# Mutations in a nanobody designed against an NfeD-like C-terminal domain-containing protein

Target sequence: MLFRIIELTQGNLNNNHLYLSSIIDLFPADSIGGPNESELGAQLEIHCGIAEPILTDIAGDKKIFRKRSWVGDFFQSHSLSAGNRIIIEKTGINRYHIYPVRA

Starting nanobody, numbered sequentially along the chain: QVKLEESGGGLVQAGGSLRLSCAASGRTSSIDYVGWFRQTPGKERELVAAIRWSDGSTHYADSVKGRFTISRDNAKSTVYLQMNSLKPEDTAVYYCAADDRTDNTAYWGPGTQVTVSS

A model of the two together, with the target as the first chain:
Amino acid sequence: MLFRIIELTQGNLNNNHLYLSSIIDLFPADSIGGPNESELGAQLEIHCGIAEPILTDIAGDKKIFRKRSWVGDFFQSHSLSAGNRIIIEKTGINRYHIYPVRA
Amino acid sequence: QVKLEESGGGLVQAGGSLRLSCAASGRTSSIDYVGWFRQTPGKERELVAAIRWSDGSTHYADSVKGRFTISRDNAKSTVYLQMNSLKPEDTAVYYCAADDRTDNTAYWGPGTQVTVSS
């Protein structure tokens, strides 16, 4: 799997979450950790146009990136709103590039 | 195994057009997406356009929306990128890539150079 495209919902924006359940097959199984920080999975390197890459696993209960503080900045820096689309591209072993796309 | 071969790259003046072709051969029945990506030296590659094999839905980078059109010829296992209103910023190596539905493997063509002069 090379990439996935998802459409943002108001729930994504309200919670600063990227919900990964529908695209979970893009990520290594060992990157999916448990529900809390005592059960971290393998770390992913996320490049989203913010100055430093983000290191995070996937929280297994909600299937979201565990670190979320960057998500609001990503939405704001690209002026993203509900109905907009983003691509999540696998660019290497545990490395991902996330950016907006259009229909 | 899938083999991809791009064609149609070259030198063109700003405002001009090019049409890229990506011919797929081998076991193509499990392809999910075919995409065009581009890369300039020192930068990360980026998606330009993608088409989903099953339903023909299309996706574009914001920088090319309205200028580029991706399409598929169902009979020939060929994907096209029509590039209109070309700008110097579009100068890059363009790669065709296919994503196999049955594994975690992407197949890449060798790439074709597009150079847009001002």

All structures and binding outcomes described here were predicted by computation, and none was measured.

## Trial 1

Aspartate in place of the binder's His59 (CDR2) and valine in place of Thr105 (CDR3) decreased predicted affinity, so the starting design was retained. His59 had rested against target Ile5, whereas Thr105 had no stable contact. The variant could not be placed reliably; a carboxylate may suit the nonpolar isoleucine poorly, but the two mutations were not separated.

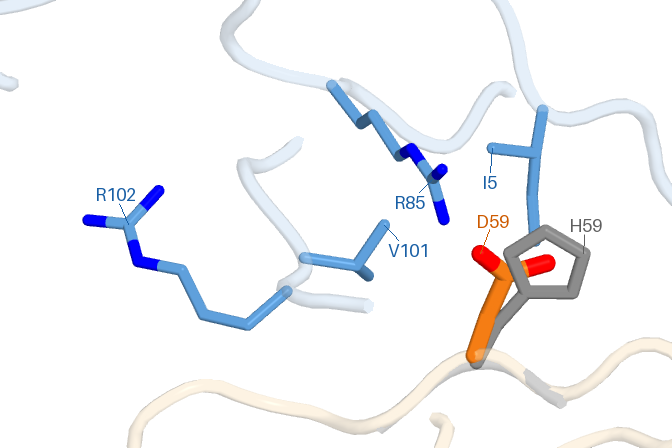
Aspartate in place of His59, overlaid on the earlier pose near target Ile5 and Arg85 (old side chain gray, new orange, target blue). The close-ups each come from a single predicted structure, whose polar contacts are dashed; some don't hold up in repeat predictions, and the text doesn't count them.

## Trial 2

Glutamine in place of Thr105 strengthened the modelled interaction and was carried forward. The longer side chain only grazed target Met1, but contacts appeared elsewhere. Binder Asp32 formed a salt bridge with target Arg4, the binder's Thr58 backbone hydrogen-bonded to target Arg85, and binder Asn104 paired backbones with target Met1. The benefit was therefore probably indirect.

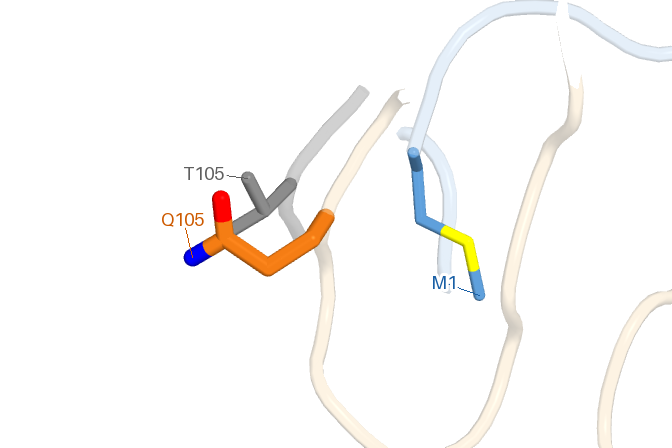
Glutamine in place of Thr105, beside target Met1.

## Trial 3

With serine in place of Gly35, isoleucine in place of Thr58, asparagine in place of Asp100 and lysine in place of Arg101, predicted affinity fell sharply. Gly35 had made no lasting contact. On the target, Thr58 had bonded to Arg85, Asp100 had brushed Met1, and Arg101 had lain against Met1 and the like-charged Arg4. No dependable complex emerged, and no single mutation could be blamed.

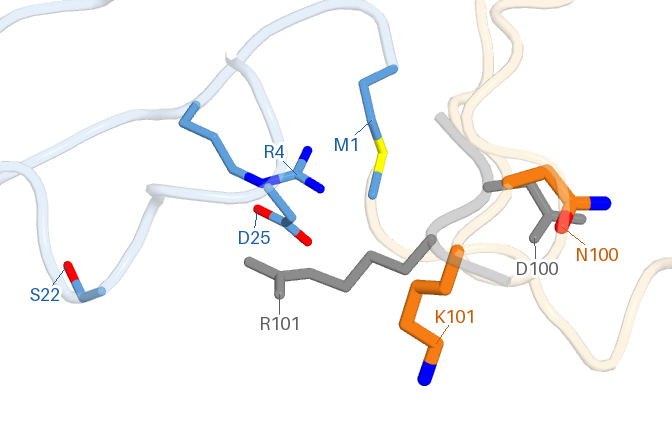
Lysine in place of Arg101 and asparagine in place of Asp100, overlaid on the earlier pose near target Met1 and Arg4.

## Trial 4

Alanine in place of Gly35 and arginine in place of Gln105 made the modelled interaction much weaker. Their predecessors' only contact had been Gln105's light touch on target Met1, too little to explain why the binding arrangement became uncertain.

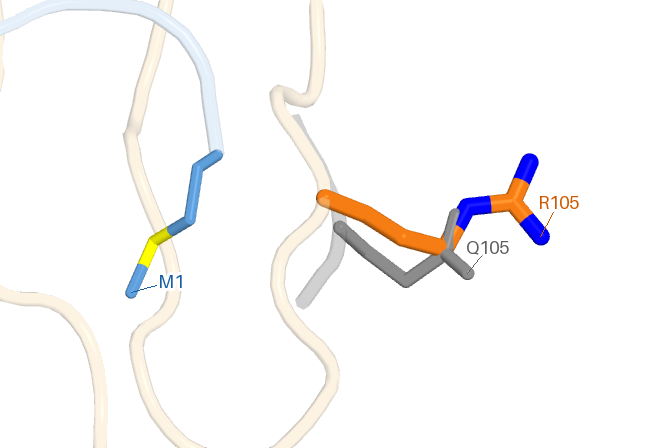
Arginine in place of Gln105, overlaid on the earlier pose near target Met1.

## Trial 5

In CDR1, glutamate in place of Asp32 and histidine in place of Tyr33 greatly decreased predicted affinity. Asp32 had paired with target Arg4, and the Tyr33 ring had covered target Phe3 and Ile5. Disturbing either the charge pair or the nonpolar packing could explain the lack of a credible complex.

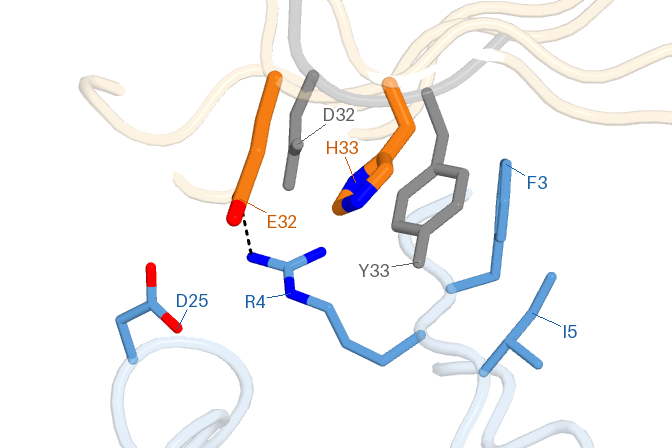
Glutamate in place of Asp32 and histidine in place of Tyr33, near target Phe3, Arg4 and Ile5.

## Trial 6

Glutamate in place of Asp32, tried alone, also weakened the modelled interaction severely and left the binder's position unclear. Glutamate keeps the negative charge but adds a methylene group, so in this sequence background the salt bridge to target Arg4 may have depended on the shorter reach.

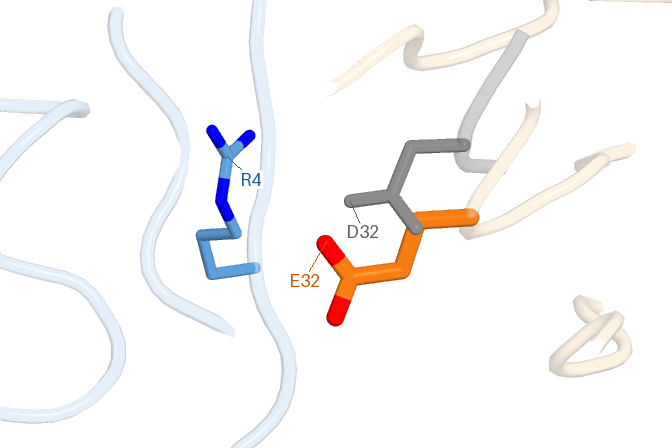
Glutamate in place of Asp32, beside target Arg4.

## Trial 7

Leucine in place of Thr58 increased predicted affinity and joined Gln105 in the best design so far. This CDR2 position kept its hydrogen bond to target Arg85, which uses the binder's backbone and needs no threonine hydroxyl. The unchanged contact did not explain the gain.

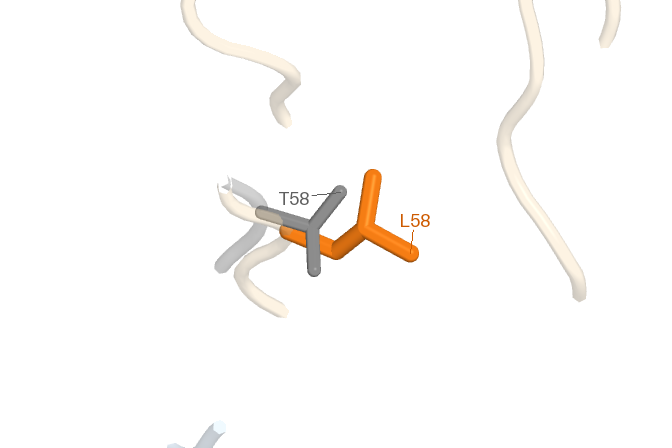
Leucine in place of Thr58, with no target residue near enough to draw.

## Trial 8

Tryptophan in place of Tyr33 caused a large drop in predicted affinity. The tyrosine had leaned on target Phe3, and the variant found no well-defined placement. Although also aromatic, the larger indole may not have fitted there.

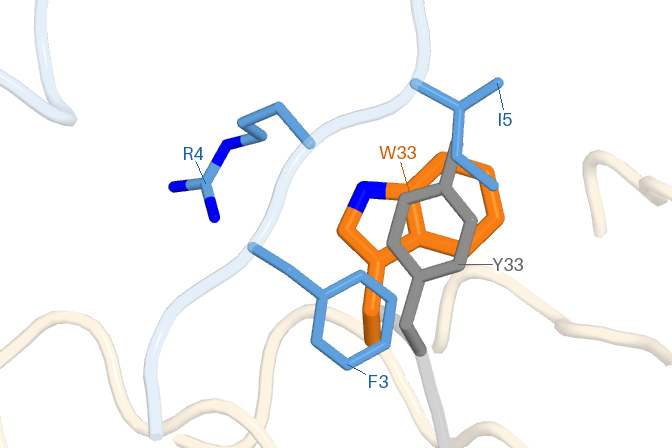
Tryptophan in place of Tyr33, near target Phe3, Arg4 and Ile5.

## Trial 9

With phenylalanine in place of Gln105, the modelled interaction became far weaker. Gln105 had no persistent target contact in the best design so far, so no lost bond accounted for the unreliable complex. A bulky nonpolar ring may have altered the shape of CDR3.

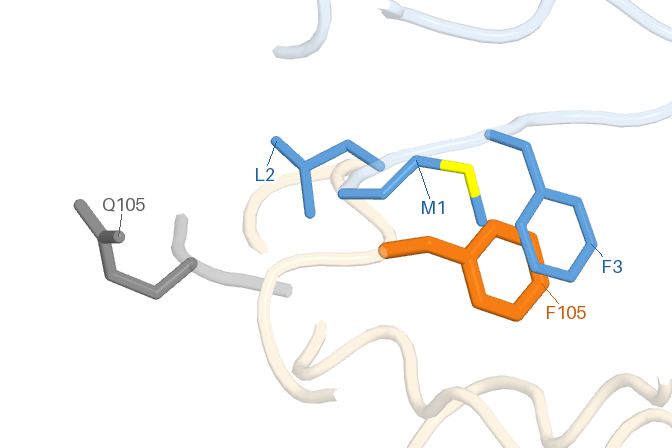
Phenylalanine in place of Gln105, overlaid on the earlier pose near target Met1, Leu2 and Phe3.

## Trial 10

Glutamate in place of Asp32, combined with serine in place of Asn104, increased predicted affinity, and both were kept. Asn104 had by then been bonded to the backbone of target Asp25, whereas Ser104 paired backbones with target Met1. Glu32 only skimmed target Arg4, losing the salt bridge. Binder Tyr33 regained target Ile5, and binder Arg45 gained a hydrogen bond to the backbone of target Lys90. Since Glu32 alone had been unfavorable, serine plausibly compensated, although Leu58 had also arrived in the meantime.

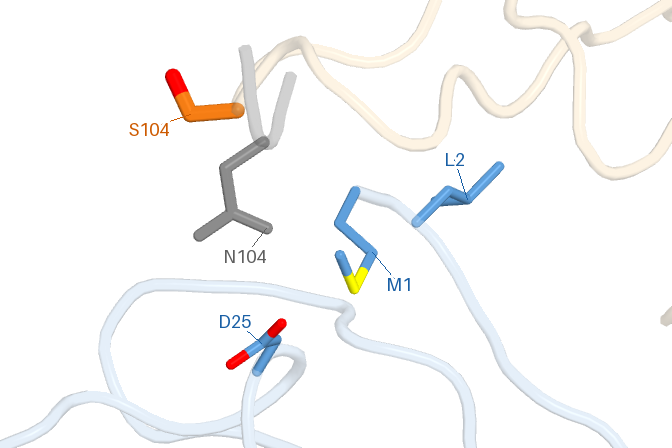
Serine in place of Asn104, near target Met1, Leu2 and Asp25.

## Trial 11

Tryptophan in place of Arg101 greatly weakened the modelled interaction. This CDR3 arginine had made only glancing contact with target Met1 and Arg4, which did not explain why the variant lacked a convincing binding mode.

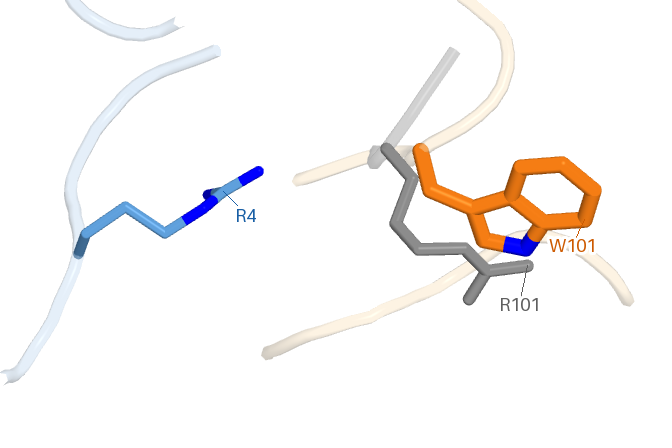
Tryptophan in place of Arg101, overlaid on the earlier pose near target Arg4.

## Trial 12

Leucine in place of Ala50 and serine in place of Asp99 lowered predicted affinity steeply, leaving no trustworthy complex. Ala50, in CDR2, had sat against target Phe3. Asp99, in CDR3, had touched target Met1 and Leu2, hydrogen-bonded to the Leu2 backbone and formed a salt bridge with target Arg4. Crowding by leucine, loss of the charge, or both could have been responsible.

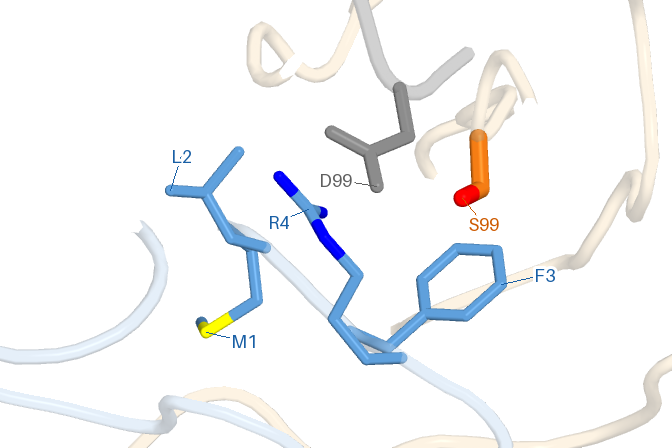
Serine in place of Asp99, near target Met1, Leu2, Phe3 and Arg4.

## Trial 13

Arginine in place of Tyr33 left the modelled interaction much weaker and its geometry unresolved. A flexible, charged side chain was probably a poor substitute for a ring against the target's hydrophobic Phe3 and Ile5.

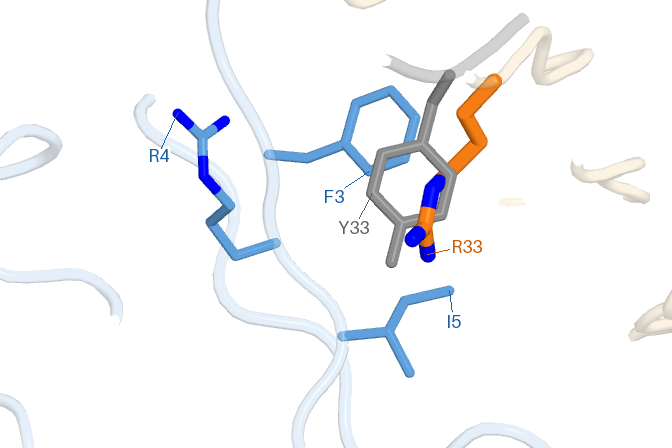
Arginine in place of Tyr33, near target Phe3, Arg4 and Ile5.

## Trial 14

Isoleucine in place of Thr28, glycine in place of Ser30, asparagine in place of Arg52 and arginine in place of Asp103 together increased predicted affinity, and all were carried forward. None of the new residues held a steady target contact, and the only earlier one, Asp103's backbone bond to target Met1, disappeared. However, binder Glu32 gained a salt bridge with target Arg4, and binder Arg101 settled against that same arginine despite their like charges. This suggested a loop rearrangement, attributable to no one mutation.

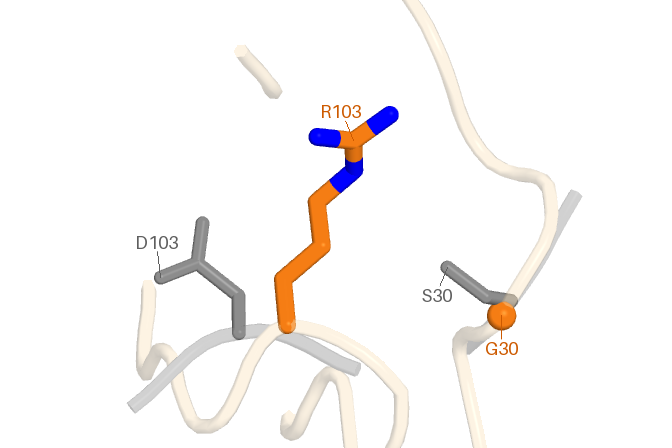
Arginine in place of Asp103 and glycine in place of Ser30, with no target residue near enough to draw.

## Trial 15

Tyrosine in place of His59 weakened the modelled interaction. Histidine had contacted target Ile5 and Arg85, hydrogen-bonding to the latter. Tyrosine kept the packing and reached target Val101, but both that hydrogen bond and the one from the binder's Leu58 backbone to Arg85 were lost. The extra surface apparently did not make up for them.

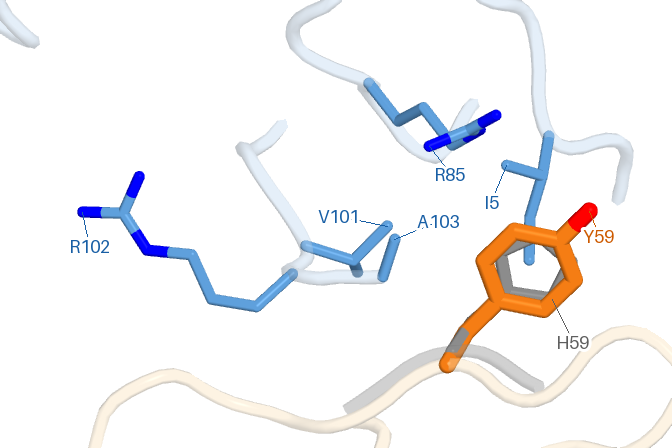
Tyrosine in place of His59, near target Ile5, Arg85 and Val101.

## Trial 16

With phenylalanine in place of Tyr33 and glutamine in place of Arg101, predicted affinity decreased greatly and the binder's orientation became doubtful. Tyr33 had covered target Phe3 and Ile5. Arg101, besides lying against target Arg4, had formed a salt bridge with target Asp25 and a hydrogen bond to the backbone of target Ser22. Neutral glutamine cannot make that salt bridge, but removing the tyrosine hydroxyl may also have mattered.

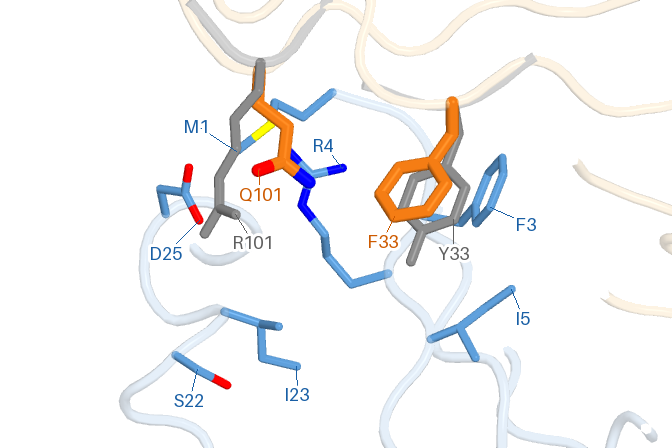
Phenylalanine in place of Tyr33 and glutamine in place of Arg101, overlaid on the earlier pose near target Phe3, Arg4, Ser22 and Asp25.

## Trial 17

Glycine in place of Tyr33 made the modelled interaction far weaker, with no reliable placement. Removing the side chain presumably left target Phe3 and Ile5 without a packing partner at this position, and may have loosened CDR1.

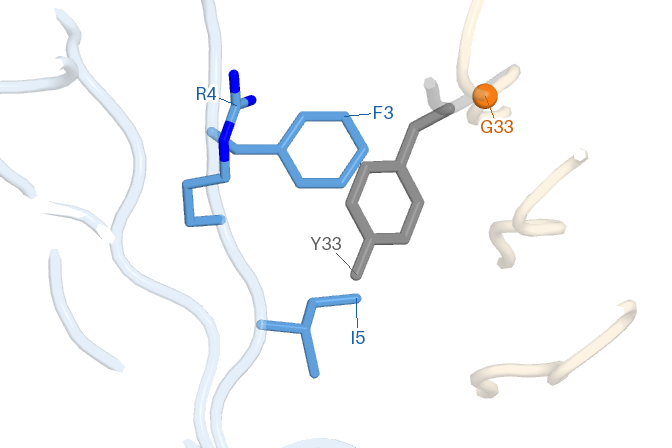
Glycine in place of Tyr33, overlaid on the earlier pose near target Phe3, Arg4 and Ile5.

## Trial 18

Glutamine in place of Tyr33 and methionine in place of Leu58 sharply reduced predicted affinity and gave an ill-defined complex. Methionine could in principle retain the backbone bond to target Arg85, so losing the ring against target Phe3 and Ile5 seemed the likelier cause, though this was not isolated.

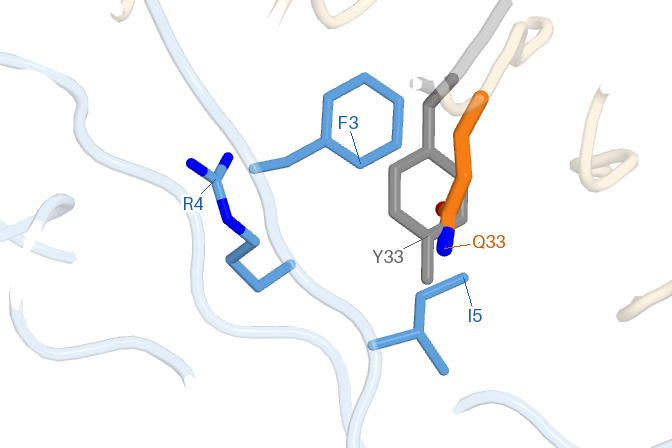
Glutamine in place of Tyr33, near target Phe3, Arg4 and Ile5.

## The final design and the target's preferences

The best design came from trial 14 and had far higher predicted affinity than the start. It carried the new residues Ile28, Gly30, Glu32, Asn52, Leu58, Arg103, Ser104 and Gln105.

Final sequence: QVKLEESGGGLVQAGGSLRLSCAASGRISGIEYVGWFRQTPGKERELVAAINWSDGSLHYADSVKGRFTISRDNAKSTVYLQMNSLKPEDTAVYYCAADDRTRSQAYWGPGTQVTVSS

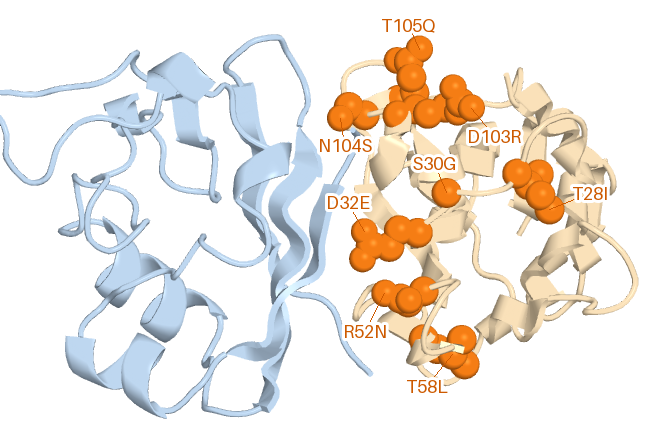
The final complex, with the target pale blue, the binder pale orange and side chains that differ from the start as orange spheres.

The predictions favored nonpolar packing against target Leu2, Phe3 and Ile5, supplied by binder Tyr33, Phe37, Ala50, Ala106 and Trp108. Around this patch they favored complementary charges, with binder Glu32 and Asp99 facing target Arg4 and binder Arg101 facing target Asp25. Histidine at binder position 59 and the backbone of Leu58 provided hydrogen bonds to target Arg85.

The framework, which was never varied, carried much of the remaining interface. Binder Glu44, Arg45 and Asp62 formed salt bridges with target Arg95, Glu89 and Arg102, respectively. Binder Leu47 lay against target Ile87 and Tyr99, and binder Tyr60 paired backbones with target Arg102.

In the binder, the predictions argued against tryptophan, arginine or glycine at position 33, tyrosine at 59, tryptophan at 101 and phenylalanine at 105, while glutamate at 32 depended on its background. Overall, they favored preserving the central packing residues and adjusting nearby loop positions, although even positions with little target contact could be sensitive.